# Side-chain changes in a minibinder against a bacterial UBP-type domain

The target is a bacterial UBP-type domain-containing protein.

Target sequence: MEPICEHIRQAEDPPPRSRGCEECLAMGASWVHLRRCLSCGHVGCCDSSPNRHATKHFQQSAHPVVQSFEPGEEWAWCYEDELFTEHRPAPSHDARL

Starting minibinder: SAERVRRFYRVFGRILRRLRIPFRMELDERNASLTFTAMGRTFTVSRRITEQIPDPPDQAQLLLQLLRAVRRGEDITMDEAMERHLHPQ

Modelled complex:
């Protein structure tokens, strides 16, 4: 029996806004792993990266959910509820179930 | 830090349960470490690891990468998984 996060369940699936961490690309910085914001498509670097842009994006925008932007990974994370899932949230289809 | 290792314990437990992988896991808050046994192997998340990977999204990513490697038949250690996480090229 697993916790259900409404933010993950209702998250959108916007296309990525950049091919790497948006802020790192602009400033010439490096990242370790990438996250895609499921509200607006922001691509930001992970918390193991020097700049932690994905977390800063959450702090600045309140957009609650990111999905891994690494090949072969589908997990998503909700910053507000501190929950994750192994699957990208389905479109509004899951709301009909 | 005891809070970080408790987050590891929670995150790893959730992932292993969702993947239906039988496991045992022992938390050592004093040493900020944990060990878990799954898939016939025992893995140690040392203080070094819990201090370098502080937050749950990265903790989840670390375990998922380890599990993929083990499923492929690699004799990977947790330290090697951490190094791959920190240096993905």
């Amino acid at each position: 029996m697993e916790p259900i996060c409404e933010h993950i369940r209702q998250a959108e699936d916007p296309p990525p806004r950049s091919r790497g961490c948006e802020e790192c690309l602009a400033m010439g910085a490096s990242w370790v792993h990438l996250r895609r914001c499921l509200s607006c498509g922001h691509v930001g670097c992970c918390d193991s990266s020097p700049n932690r842009h994905a977390t800063k994006h959450f702090q600045q925008s309140a957009h609650p959910v990111v999905q891994s932007f690494e090949p072969g990974e589908e997990w998503a994370w909700c910053y507000e509820d501190e929950l994750f899932t192994e699957h990208r949230p389905a479109p509004s289809h899951d709301a009909r179930l | 830090s005891a809070e970080r290792v408790r987050r590891f314990y929670r995150v790893f437990g959730r992932i292993l349960r969702r993947l239906r992988i039988p496991f045992r896991m022992e938390l050592d808050e004093r040493n900020a470490s944990l060990t878990f046994t799954a898939m016939g192997r025992t893995f140690t998340v040392s203080r070094r690891i819990t201090e370098q990977i502080p937050d749950p999204p990265d903790q989840a990513q670390l375990l998922l990468q380890l599990l993929r490697a083990v499923r492929r038949g690699e004799d990977i250690t947790m330290d090697e998984a951490m190094e791959r996480h920190l240096h993905p090229q």

All structures and binding effects described here come from a model's predictions, with nothing measured in the laboratory.

## 1. R14Q

In the starting design, our first template, R14 in helix 1 only grazes target E82, L83 and F84. Changing it to glutamine gives a large predicted gain, and this variant becomes the template.

Q14 hydrogen-bonds to the backbone of target E82 and F84 and rests against L83, while binder R18 gains contact with target F84. An amide can both donate and accept hydrogen bonds, which probably suits the exposed backbone of this strand.

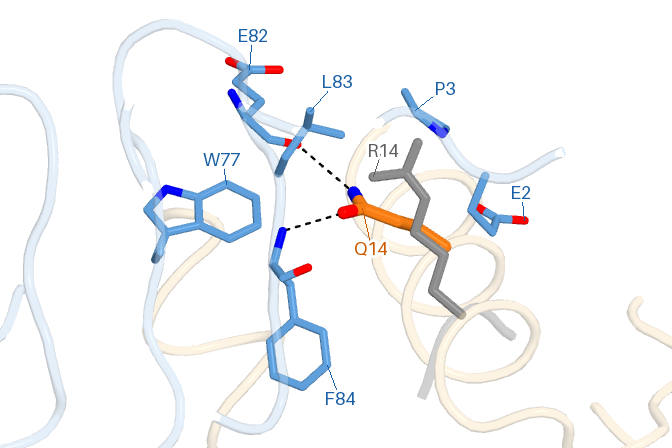
R14Q beside target E82, L83 and F84, with the old side chain gray, the new one orange and target residues blue. Only one of the repeated predictions is pictured each time, with dashes for its possible hydrogen bonds; some don't hold up in repeat predictions, and the text doesn't count them.

## 2. Q14L/P57V/P88W

Binder Q14 bonds to the target strand, P57 in helix 3 lies against target W75, W77 and Y79, and the binder's loop residue P88 touches target V32 and H33. The variant is predicted to bind much more weakly.

The pose shifts. L14 touches target F84 without the hydrogen bonds, V57 meets target R35 instead of the aromatic rings, and W88 contacts target W31, V32 and P50. The lost bonds and aromatic packing may both matter, but their effects cannot be separated.

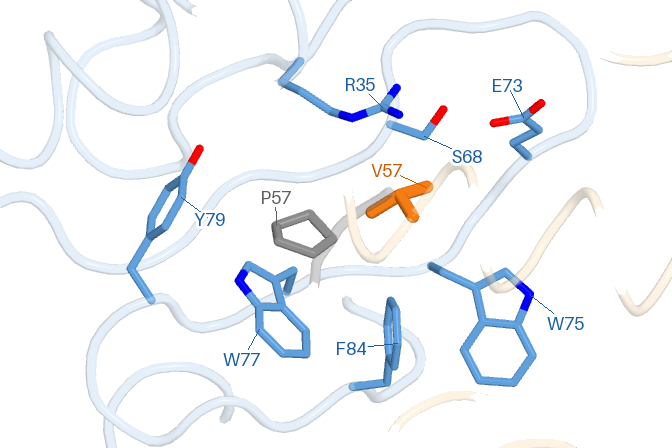
P57V with target R35, W75, W77 and Y79.

## 3. D58S/L86F

Binder D58, in helix 3, forms a salt bridge with target R35 and hydrogen bonds with D47 and S48. Binder L86, in helix 4, brushes target V32 and S48. Predicted binding is greatly reduced.

S58 hydrogen-bonds to target R35, and F86 leans on target S48. Either the sparser polar network or the added ring could be responsible.

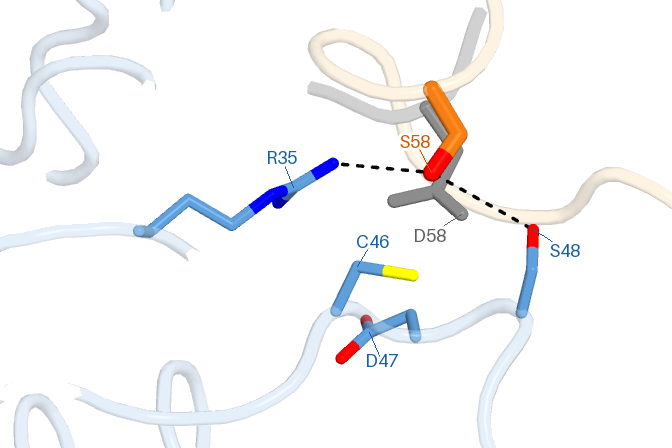
D58S with target R35, C46, D47 and S48.

## 4. Q14V/D58Y/P88V

These changes replace the binder's contacts with the target strand (Q14), target R35 and the C46–S48 loop (D58), and target V32 and H33 (P88). The variant is far inferior by the score.

Both valines make little or no contact. In a shifted pose, Y58 lies against target H33, E73 and W75, hydrogen-bonding to E73. Tyrosine may be too bulky for the aspartate's site, although the valines could share the blame.

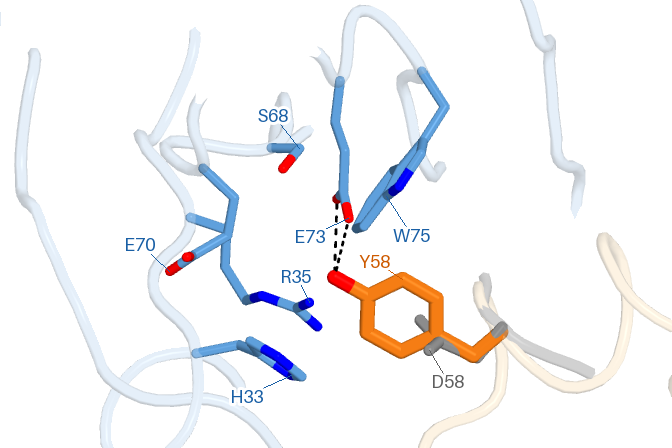
D58Y near target H33, E73 and W75, with the old binder laid onto the new pose.

## 5. I15E/Q61Y

Binder I15, in helix 1, touches target F84. Binder Q61, in helix 3, hydrogen-bonds to target R35 and E73 while resting on H33 and W75. The pair of changes brings a predicted loss.

E15 still touches target F84, and Y61 contacts target E73, W75 and F84, but the glutamine's hydrogen bonds disappear and the binder moves. Losing those bonds and placing a charge against a nonpolar ring are both plausible costs.

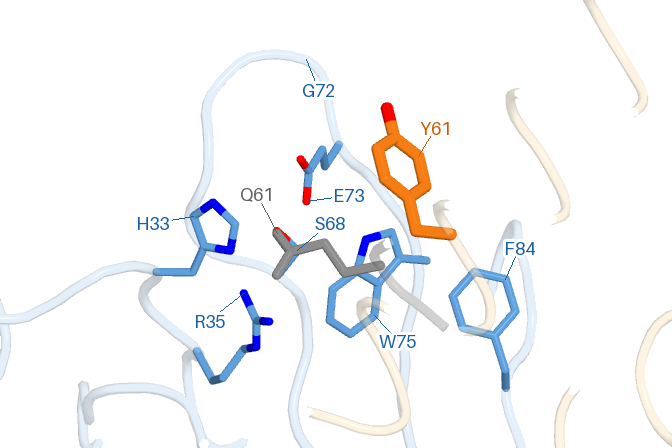
Q61Y among target H33, R35, E73, W75 and F84.

## 6. P57Y/D58Y

Binder P57 sits on the target's aromatic cluster, and its neighbor D58 pairs with target R35. With tyrosine at both positions, predicted binding is sharply reduced.

The pose shifts again: Y57 meets target E73 and W75, Y58 hydrogen-bonds to target H33 and E73, and helix 1 loses contacts. The start of helix 3 probably lacks room for two large rings in the template's pose.

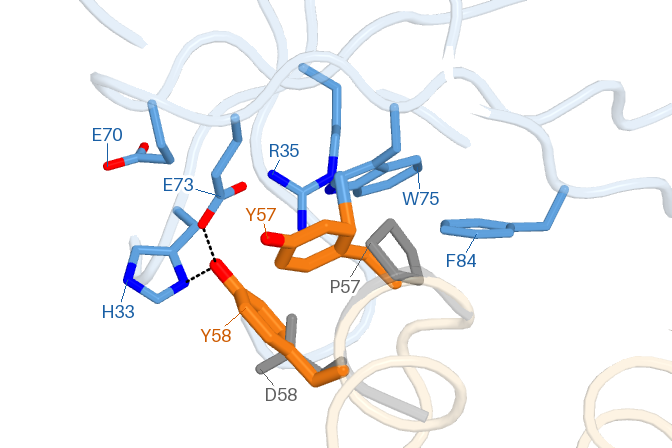
P57Y/D58Y near target H33, E73 and W75, with the old binder laid onto the new pose.

## 7. Q14T/D58Y

In the template, Q14 bonds to the backbone of target E82 and F84, and D58 to that of target D47 and S48. This variant is inferior by the score.

T14 merely touches target E82, and Y58 settles against target H33, E73 and W75. Every variant containing D58Y shifts the pose, which suggests that tyrosine displaces the binder, though it is never tested alone.

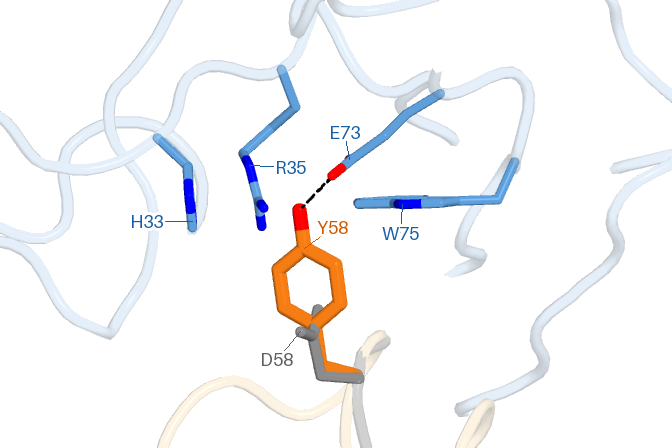
D58Y with target H33, R35, E73 and W75, the old binder superimposed on the new pose.

## 8. I15V/D55G/P57T

Binder I15 touches target F84, the binder's loop residue D55 skims target D47, and P57 lies on target W75, W77 and Y79. The variant is predicted to bind more tightly, and all three changes join Q14 in the template.

V15 keeps the contact with target F84, and G55 still only skims target D47. T57 stays against target W75 and W77 while adding a hydrogen bond to R35. Threonine plausibly helps by combining compact packing with a hydroxyl, and removing a negative charge near target D47 may also contribute. No change is isolated here.

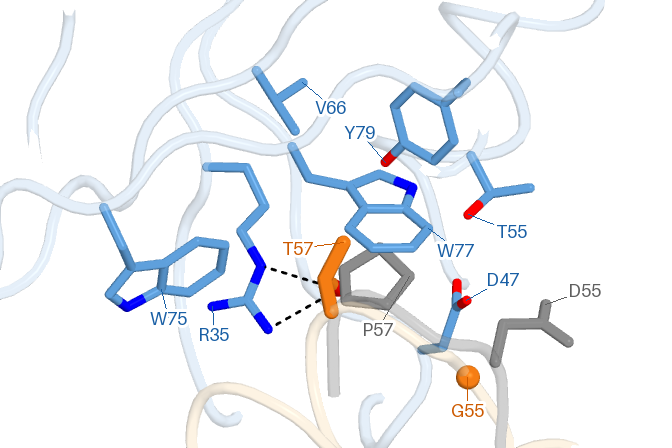
P57T and D55G with target R35, D47, W75, W77 and Y79.

## 9. Q61K

Binder Q61 hydrogen-bonds to both R35 and E73 of the target. Lysine here causes a large predicted loss.

K61 retains the packing against target H33 and W75 and forms a salt bridge with E73, but has no bond to R35. A neutral amide can serve these oppositely charged partners at once, whereas lysine cannot accept a hydrogen bond from arginine. The salt bridge apparently does not compensate.

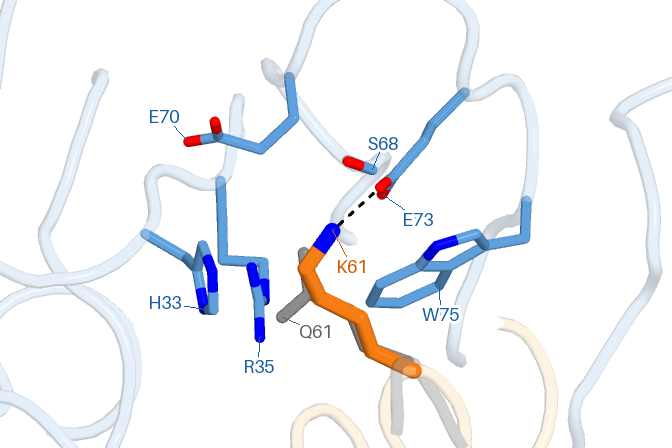
Q61K with target H33, R35, E73 and W75.

## 10. V15M/T57Y

Binder V15 touches target F84, while T57 bonds to target R35 beside the tryptophans. By the score, the variant is far inferior to the template.

M15 keeps its contact. Y57 spreads across target R35, C46, D47 and the aromatic cluster, hydrogen-bonding to the D47 backbone instead of R35. These broader contacts do not explain the loss, though crowding at either position is possible.

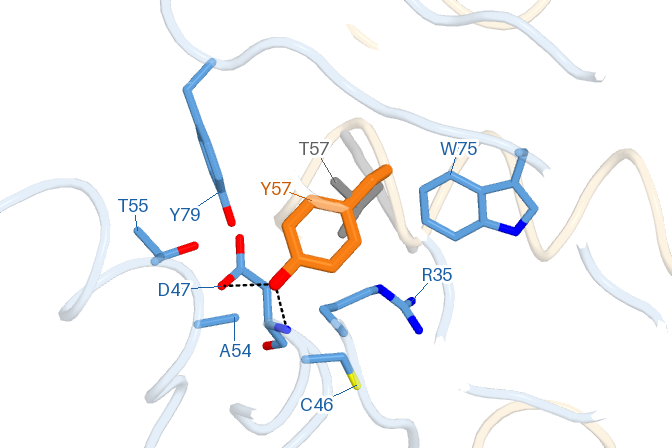
T57Y among target R35, C46, D47, W75 and Y79.

## 11. Q61S

Binder Q61 spans target R35 and E73 and rests on H33 and W75. With serine, the binder is predicted to bind far more weakly.

S61 scarcely reaches target R35, E73 or W75. Polarity alone seems insufficient: taken with the lysine result, this suggests that the site needs both glutamine's reach and its donor and acceptor groups.

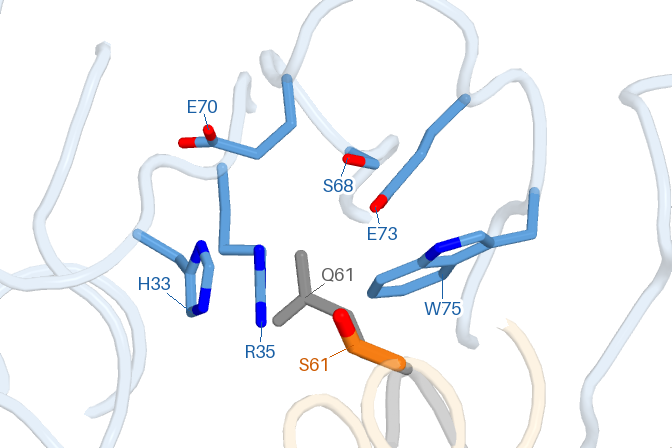
Q61S with target H33, R35, E73 and W75.

## 12. R20Q

Binder R20 lies in a loop and has no lasting contact with the target. Predicted binding is essentially unchanged, and the template keeps arginine.

Q20 likewise finds no partner, so this position probably contributes little to the interface.

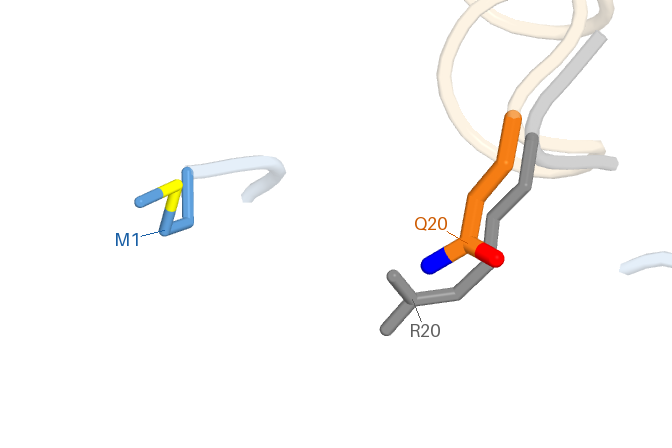
R20Q with target M1.

## 13. R18H/G55S/Q61S

Binder R18, in helix 1, touches target E2 and bonds to the backbone of P3 and F84. Binder G55 lies near target D47, and Q61 links target R35 and E73. Predicted binding is reduced.

H18 hydrogen-bonds to target T85 and the E86 backbone, S55 bonds to target D47, and S61 touches only target W75. Binder T57 loses its bond to target R35. The loss is milder than with Q61S alone, so the other changes may partly compensate.

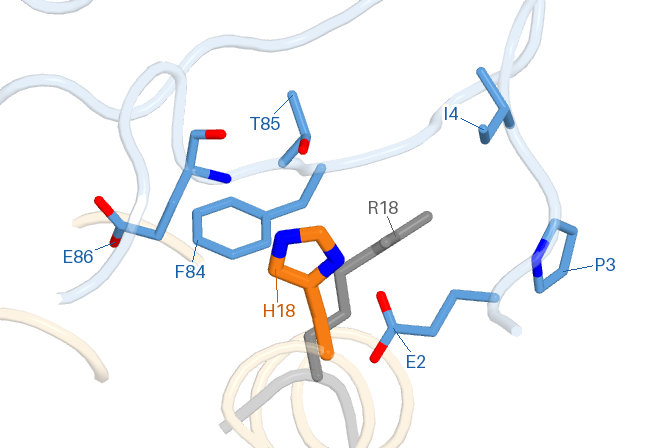
R18H with target E2, P3, F84, T85 and E86.

## 14. Q14R

Binder Q14 bonds to the backbone of target E82 and F84. Restoring arginine leaves predicted binding about the same, and the template retains glutamine.

R14 now bonds to the target E82 backbone and lies against E82 and L83, which it only grazed in the starting design. The intervening changes may let arginine engage the strand. A residue's advantage can thus depend on the sequence around it.

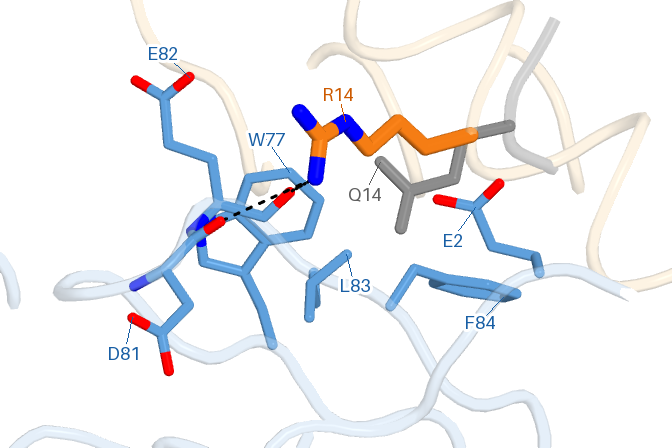
Q14R beside target E82, L83 and F84.

## 15. D58G/Q65L

Binder D58 forms a salt bridge with target R35 and bonds to D47 and S48, with its charge close to that of D47. Binder Q65, further along helix 3, brushes target H33 and E73. Predicted binding is improved, and both changes enter the template.

L65 makes no persistent contact. The G58 backbone hydrogen-bonds to target D47, and binder T57 now bonds to target R35 and D47 through both backbone and side chain. Removing the aspartate probably relieves repulsion and lets the helix approach closely. Serine also removed the charge in variant 3, so glycine's size may matter, but both variants carry a second change.

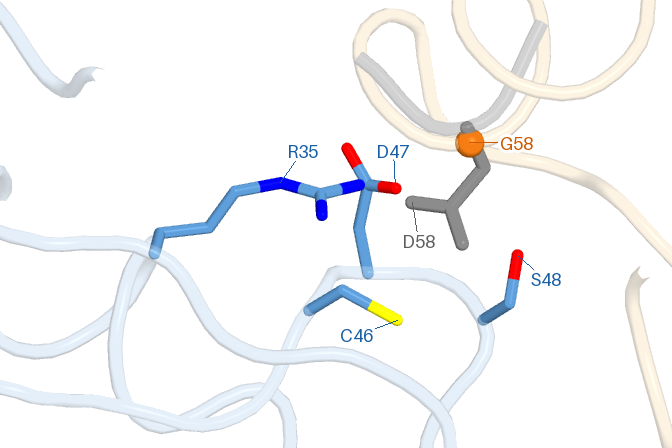
D58G with target R35, C46, D47 and S48.

## 16. Q14N/Q61G/L66H

Binder Q14 holds the target strand, Q61 links target R35 and E73, and binder L66 in helix 3 has no stable target contact. The result is a large predicted loss.

N14 keeps the backbone bond to target F84 but not E82, G61 hardly reaches target W75, and H66 stays out of contact. Given the other results at position 61, losing that glutamine is the likeliest cause.

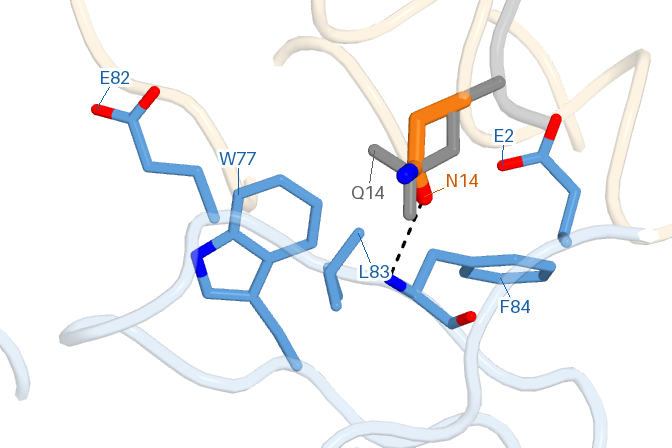
Q14N beside target E82, L83 and F84.

## 17. L19K

Binder L19, in helix 1, makes only glancing contact with target E86. Lysine brings no clear predicted gain or loss, so leucine stays.

K19 forms a salt bridge with target E86. Such a pair may add little when water already solvates both charges well.

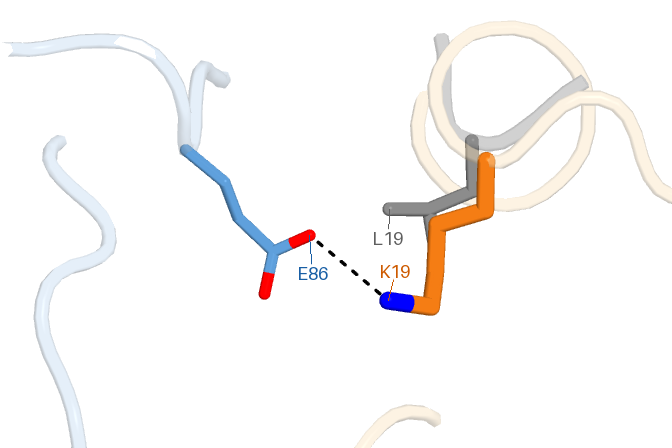
L19K with target E86.

## 18. G55K

Binder G55, in the loop before helix 3, lightly touches target D47. The lysine variant is predicted to bind much more weakly and is not carried forward.

K55 lies against target D47 but brings its positive charge near target R52. Binder T57 also loses hydrogen bonds to target R35 and D47. Repulsion, or the loss of glycine's backbone freedom, may unseat the start of the helix.

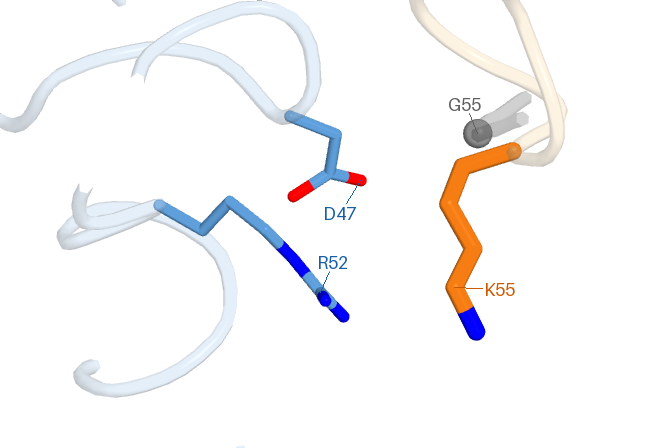
G55K with target D47 and R52.

## What this target wants from a binder

The best design is variant 15, which carries R14Q/I15V/D55G/P57T/D58G/Q65L. It is far superior to the start by the score, and its interface is predicted with confidence.

Final sequence: SAERVRRFYRVFGQVLRRLRIPFRMELDERNASLTFTAMGRTFTVSRRITEQIPGPTGQAQLLLLLLRAVRRGEDITMDEAMERHLHPQ

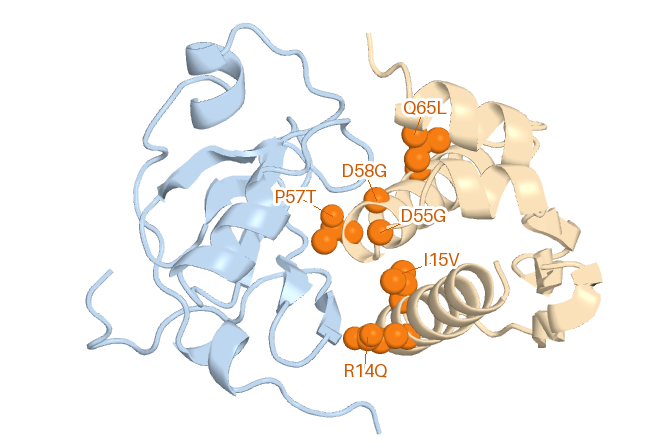
The final complex, with the target pale blue, the binder pale orange and side chains that differ from the start as orange spheres.

The predictions most clearly favor glutamine at binder position 61, where it links target R35 and E73. Every variant replacing it fares worse. Around the start of helix 3 they favor small residues: glycine at 55 and 58, and threonine at 57 to bond with target R35 and D47 while touching W75, W77 and Y79. These three arrive in combined changes, so their individual contributions remain uncertain.

In helix 1, the predictions favor a side chain at 14 that can hydrogen-bond to the target's E82–F84 backbone. Glutamine does so, and arginine matches it in a later template. Binder V15, A60 and L64 supply nonpolar packing on target F84, binder R17 and R18 meet target E2, and binder H85 and P88 cover target H33.

The modelled results argue against tyrosine at binder positions 57 and 58 and lysine at 55 or 61. They also caution against valuing a contact for its own sake, since extra packing or a new salt bridge can leave predicted binding unchanged or accompany a large loss.